# Tuning a minibinder against a DUF503 protein

The target, a DUF503 domain-containing protein from Anaerolineaceae (possibly one domain of it): MPTIGLLVIHIHLPHSLSLKQKRSLLKSLLNRLRKEFNISVAEIGLNDHWQESLIACAVVCNDCAFATHSLQKVHTFIENQFPNLPILDHRIECF

The starting design, a 64-residue helical minibinder: MSEFEKLLEKVLEVARRVEPKDARRVLLDAVRNIEAGEMTGTEAFEKALRELERHEKERKKRNQ

In silico complex, binder last:
């Protein structure tokens, strides 16, 4: 069985003033990530917070090194393409 | 640390104690169910925890 890589990202949305605005910003982010990467991605926690979110990205790869590398690319992509959504913390796990 | 973050930590902890194939399936399903709008994060990871604990019990029985 291939390896699953899991990236969990704690994102700040400093310009979000409502849950509706947060959801719009996240929809843009998540749709862009799905377009650019072969991953499963969703908001997994902090759903009721206006200015924070926990996002998970899952990738299926042949080995942990490749999965980790792929998920580091996702992290870097967010930093470069969504500077308005700063990353507060992240972790990568393999299984 | 939020209640969700505690749940996530527990899920990942148990996932390391089950067969890798079961951990991979359960964790991937959790993310995909949230992505599809089938479950909230809490619902998906609570379900994942129950499934992982079941797999952990099954693993212990095989080792007896």
């Amino acid at each position: 069985m291939p390896t699953i890589g899991l990236l969990v990202i704690h994102i700040h949305l400093p310009h979000s003033l409502s849950l509706k605005q947060k959801r719009s910003l996240l929809k843009s982010l998540l749709n862009r990530l799905r377009k650019e990467f072969n991953i499963s991605v969703a908001e997994i926690g902090l759903n009721d917070h206006w200015q924070e979110s926990l996002i998970a990205c899952a990738v299926v790869c042949n080995d942990c090194a490749f999965a980790t590398h792929s998920l580091q690319k996702v992290h870097t992509f967010i930093e470069n393409q969504f500077p308005n959504l700063p990353i507060l913390d992240h972790r990568i796990e393999c299984f | 640390m939020s209640e969700f973050e505690k749940l996530l930590e527990k899920v990942l902890e148990v996932a390391r104690r089950v067969e890798p194939k079961d951990a991979r399936r359960v964790l991937l399903d959790a993310v995909r169910n949230i992505e599809a709008g089938e479950m909230t994060g809490t619902e998906a990871f609570e379900k994942a925890l129950r499934e992982l604990e079941r797999h952990e019990k099954e693993r212990k029985k095989r080792n007896q």

The site lay mostly on the target's strands, from I44 and L54 on one side to I4 and F95 on the other. The binder covered it with its first two helices and a little of its third. All structures and binding changes described here were computed, not measured.

Each mutant was built on the best design so far, the incumbent, and compared with it.

## Helix 2 and the target's strands

For L28Y, the call was greatly weakened predicted binding relative to the starting design. The binder's L28 had packed against target I4. Tyrosine kept that contact, reached target A58 and V60, and hydrogen-bonded to target S40. More contacts did not make a better design, perhaps because the large, rigid ring fitted this aliphatic patch poorly.

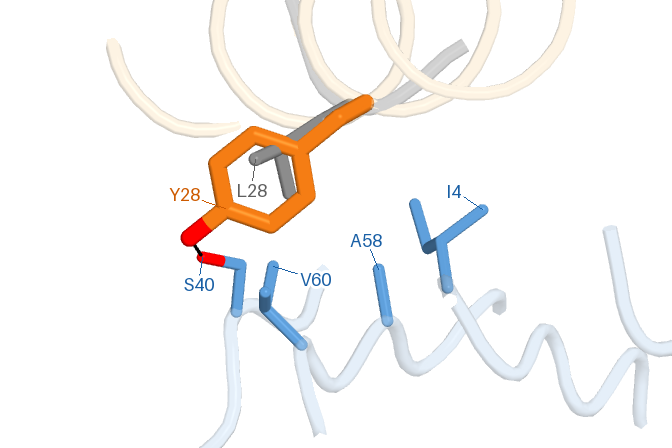
L28Y beside target I4, S40, A58 and V60, with the old side chain gray, the new one orange and target residues blue. The close-ups each come from a single predicted structure, whose polar contacts are dashed; the discussion ignores those that don't recur across predictions.

With E35N applied, predicted binding fell sharply. The binder's E35 had formed a salt bridge with target R34, hydrogen-bonded to the backbone of target V41, and packed on both that valine and target S40. The mutant could not be placed reliably on the target. Asparagine is shorter and uncharged, so it probably could not sustain this network.

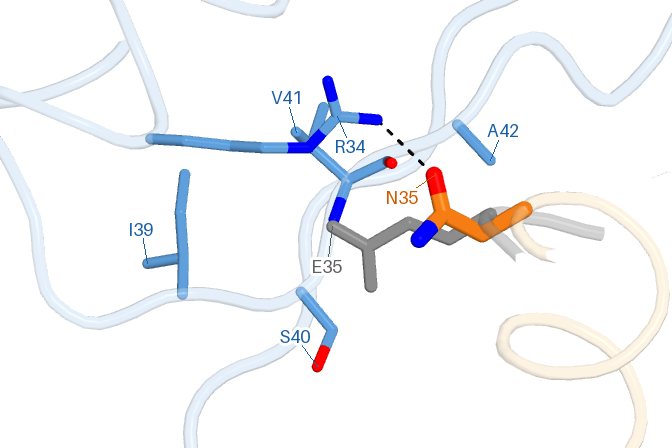
E35N with target R34, I39, S40, V41 and A42.

## The flanks and the approach to F95

Next to the incumbent, E5Q was predicted to bind better, and it was carried forward. Glutamine packed on target L54 just as glutamate had, while binder L12 gained a contact with target R91. The swap removes a charge with little change in shape, and a neutral amide may have been easier to accommodate against a leucine.

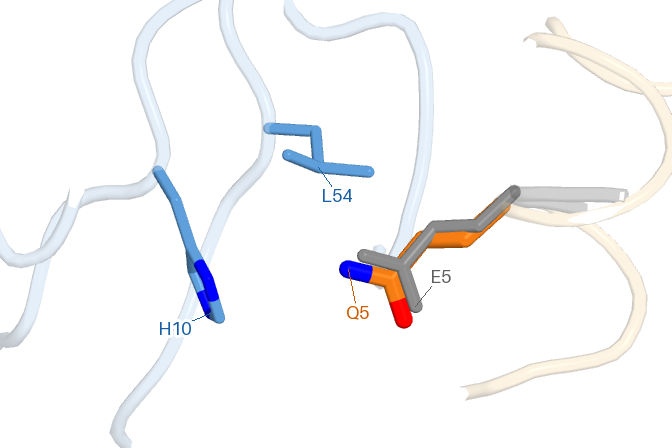
E5Q with target H10 and L54.

I'd call L27Y a heavy loss for predicted binding. The binder's L27 had rested against target F95, and the tyrosine mutant yielded no trustworthy bound structure. Aromatic rings often pair well, but this space may have been too tight for another.

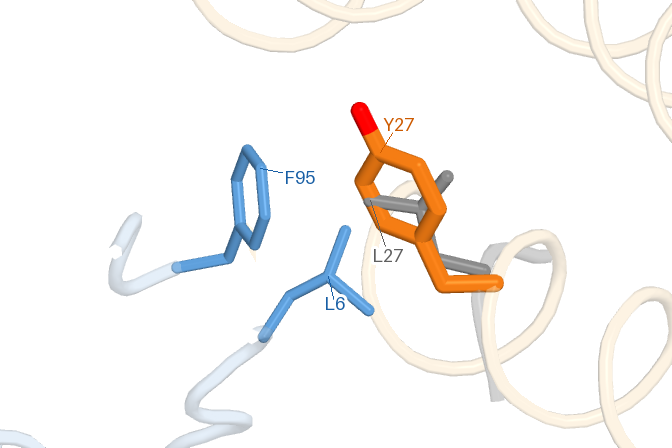
L27Y with target L6 and F95.

R16K made little difference to predicted binding, so the incumbent kept its arginine. Either side chain formed a salt bridge with target E93 while lying near the like charge of target R91. Binder R24 also picked up a contact with target M1 in the mutant. A long, positive side chain of either kind seemed to serve.

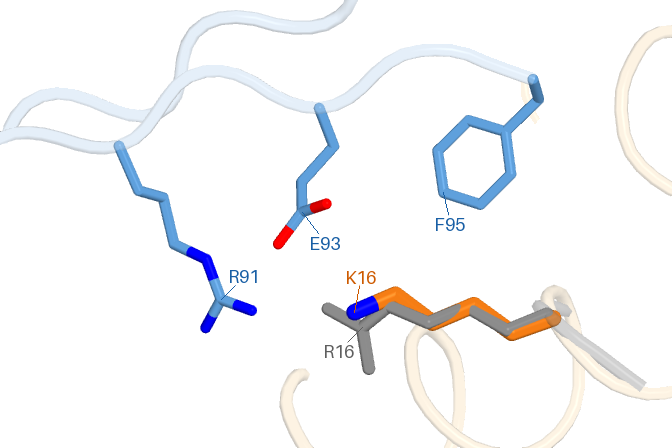
R16K with target R91, E93 and F95.

## Packing around I44, I4 and F95

For F4L/A23S, the call was much weaker predicted binding. The binder's F4 had covered target I44, G45 and L54, and its A23 had sat against target F95. The double mutant had no dependable docked position. One mutation shrank a hydrophobic side chain and the other put a hydroxyl at a nonpolar contact, but this mutant could not separate their effects.

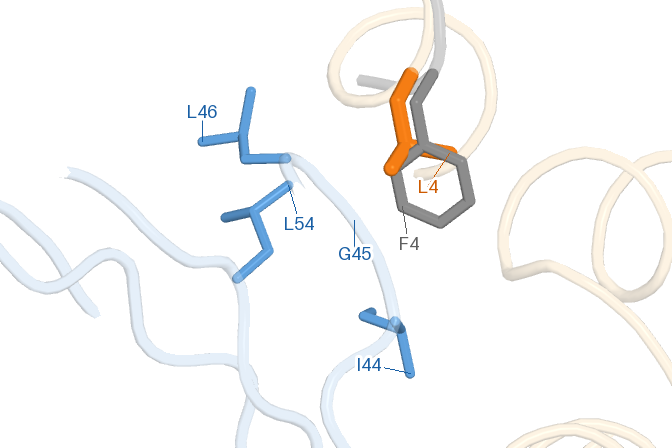
F4L with target I44, G45, L46 and L54.

With F4Y applied, modelled binding was greatly reduced. Tyrosine retained the phenylalanine's packing and added a hydrogen bond to the backbone of target I44. Elsewhere, binder Q5 lost its contact with target L54, and binder R32 lost its hydrogen bond to target S40. Accommodating the hydroxyl may have nudged the binder out of position.

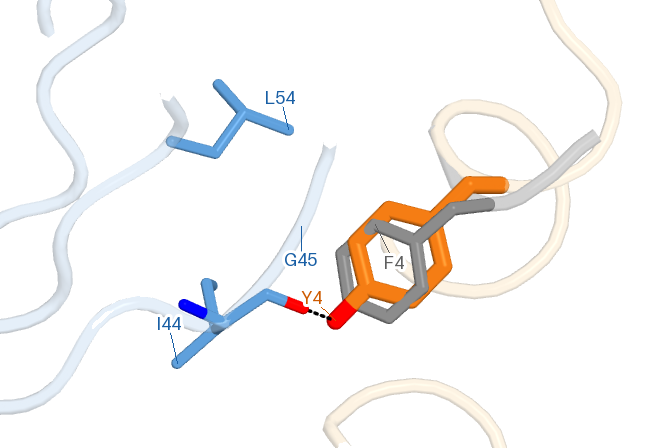
F4Y with target I44, G45 and L54.

Compared with the incumbent, R24A was expected to bind better, and it took over, with Q5 retained. The binder's R24 had hydrogen-bonded to the backbone of target P2 and packed on target P2, T3, I4 and F95. Alanine kept only I4 and F95, while binder K21 gained a contact with target M1. A long, charged side chain is costly to immobilize and strip of water, and that cost may have outweighed its contacts.

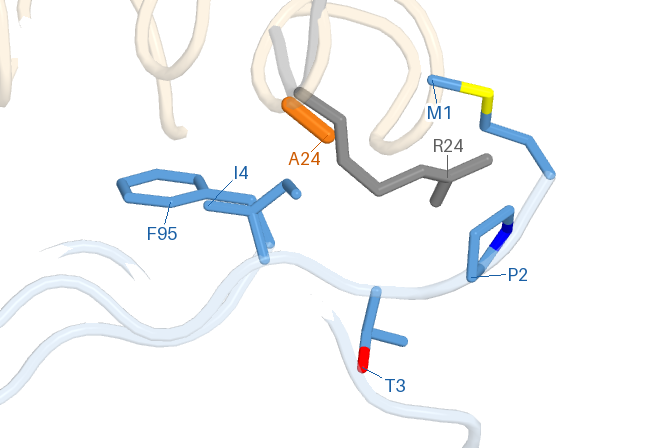
R24A with target M1, P2, T3, I4 and F95.

L28A counted as a large setback for predicted binding. Where leucine had packed on target I4, alanine only grazed target I4 and V60. Binder A24 and L27 gained contacts with target T3 and I4, respectively, but binder R32 lost its hydrogen bond to target S40. Taken with L28Y, this suggested that the position needed a medium-sized hydrophobic side chain, with alanine leaving a gap.

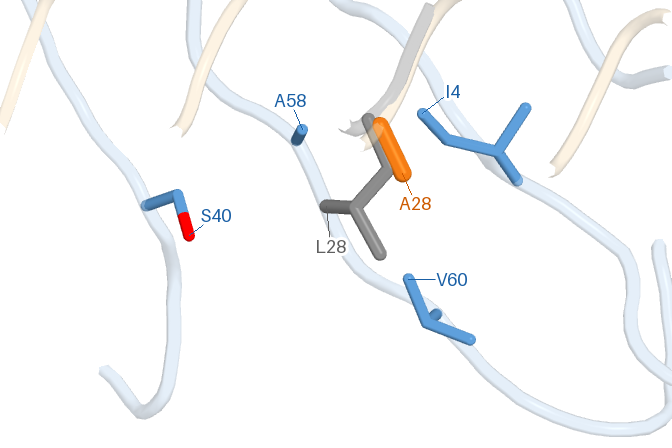
L28A with target I4, S40, A58 and V60.

A23L badly hurt predicted binding. The binder's small alanine had packed on target F95, and with leucine there, no convincing complex emerged. Both residues are nonpolar, so size was the likely problem: helix 2 may have needed to pass very close to the target's ring.

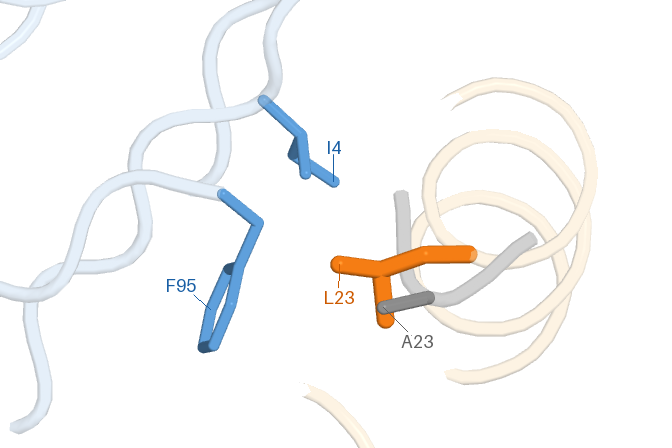
A23L with target I4 and F95.

F4Y was then tried on the incumbent carrying A24, and the call was again far weaker predicted binding. The ring still packed as before, and the hydrogen bond to the backbone of target I44 reappeared. This time binder Q5, L12 and E35 lost their packing on target L54, R91 and S40, respectively. Such scattered losses again suggested that the hydroxyl disturbed the wider fit.

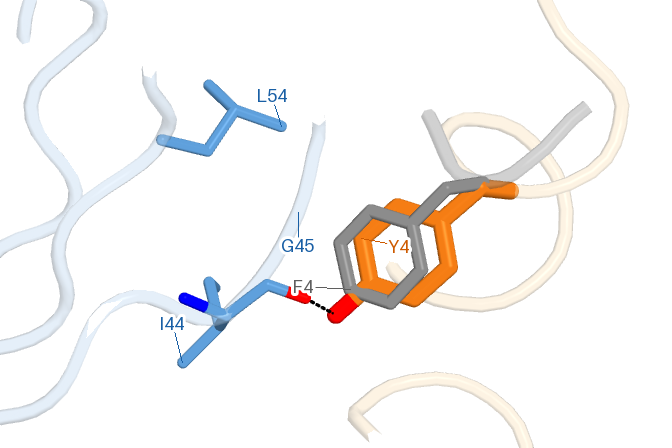
F4Y in the A24 background, with target I44, G45 and L54.

## Around the rim of the interface

With E35Y applied, expected binding dropped steeply. As with asparagine, the mutant could not be positioned with any confidence. Tyrosine has ample length but lacks the negative charge to pair with target R34. Both results pointed to the carboxylate, which can form a salt bridge and accept a backbone hydrogen bond from target V41.

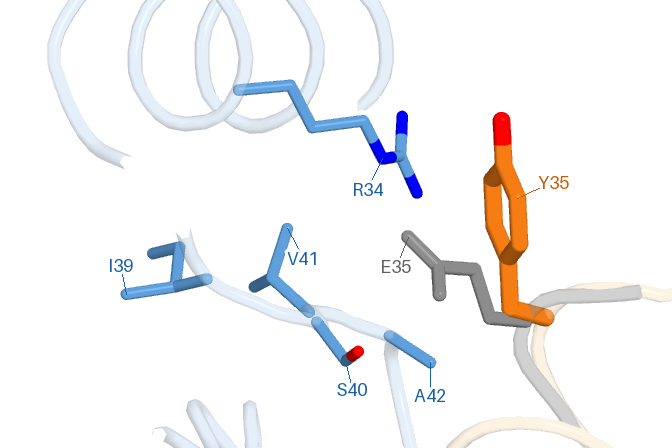
E35Y with target R34, I39, S40, V41 and A42.

Beside the incumbent, F45M was predicted to bind about equally well, and it was not adopted. The binder's F45, on helix 3, had packed on target I44, whereas methionine made no consistent contact with the target. That contact therefore appeared dispensable, perhaps because binder F4 and I34 also covered this isoleucine.

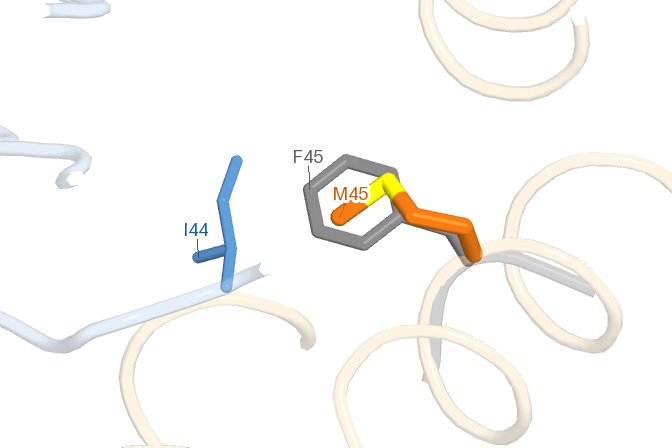
F45M with target I44.

I'd call V11A/P20K a gain for predicted binding, and both mutations joined Q5 and A24 in the new incumbent. Binder position 11 had no lasting target contact as valine or as alanine. At position 20, proline had only brushed target F95, while lysine packed on it. Lysine's methylene chain can lie along an aromatic ring, and alanine favors helices more than valine does. Either could have helped, since neither mutation was tested alone.

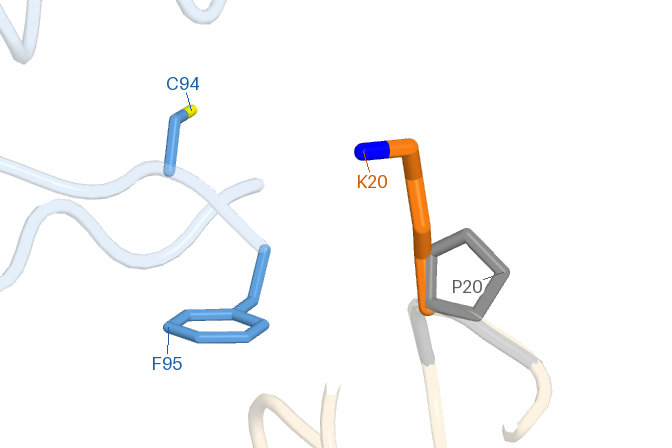
P20K with target C94 and F95.

## The I44 patch

I34V left predicted binding essentially unchanged, and the incumbent stayed. Valine packed on target A42 and I44 as isoleucine had, and binder L8 gained a contact with target V8. Both side chains are branched and hydrophobic, and isoleucine's extra carbon seemed to matter little.

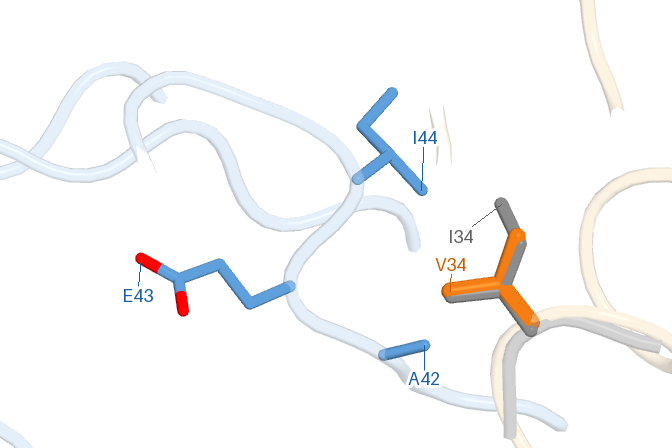
I34V with target A42, E43 and I44.

For F4L alone, the call was weakened predicted binding. Leucine packed on target I44 and G45 but no longer on target L54. Binder L8 traded target I44 for target V8, and binder A24 lost its contact with target F95. Phenylalanine thus seemed to span the patch better than leucine, without tyrosine's troublesome hydroxyl. The loss was milder than with F4L/A23S, hinting that the serine had contributed there, although the backgrounds differed.

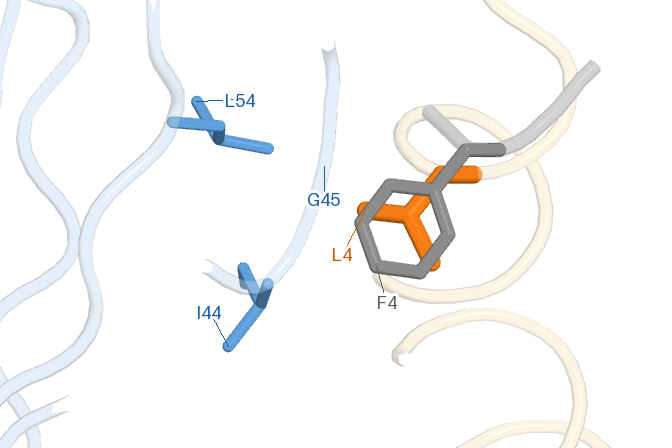
F4L with target I44, G45 and L54.

## What this target wants

The best design carried E5Q/V11A/P20K/R24A. It had a confidently modelled interface and was predicted to bind far better than the starting design.

Its sequence: MSEFQKLLEKALEVARRVEKKDAARVLLDAVRNIEAGEMTGTEAFEKALRELERHEKERKKRNQ

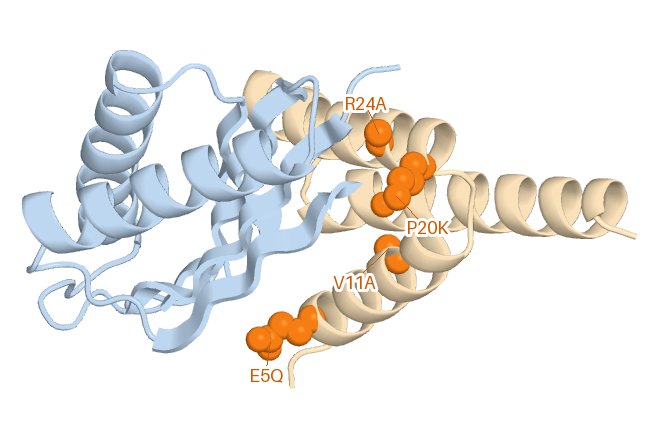
The final complex, with the target pale blue, the binder pale orange and the side chains that differ from the start as orange spheres.

The predictions favored closely fitted hydrophobic packing: phenylalanine at binder position 4 over target I44, G45 and L54, and leucine at 28 against target I4 and V60. Around target F95, they favored alanine at binder positions 23 and 24 and leucine at 27. Lysine at 20 also packed on that ring, though it was supported only together with alanine at 11.

Among polar residues, they favored glutamate at binder position 35, facing target R34 and the backbone of target V41, and neutral glutamine over glutamate at 5. There was latitude for arginine or lysine at 16, isoleucine or valine at 34, and phenylalanine or methionine at 45.

The changes to avoid were tyrosine at binder positions 4, 27 or 28, extra bulk at 23, smaller side chains at 4 or 28, and loss of the carboxylate at 35. On this surface, a side chain's fit appeared to matter more for predicted binding than the extra contacts it could make.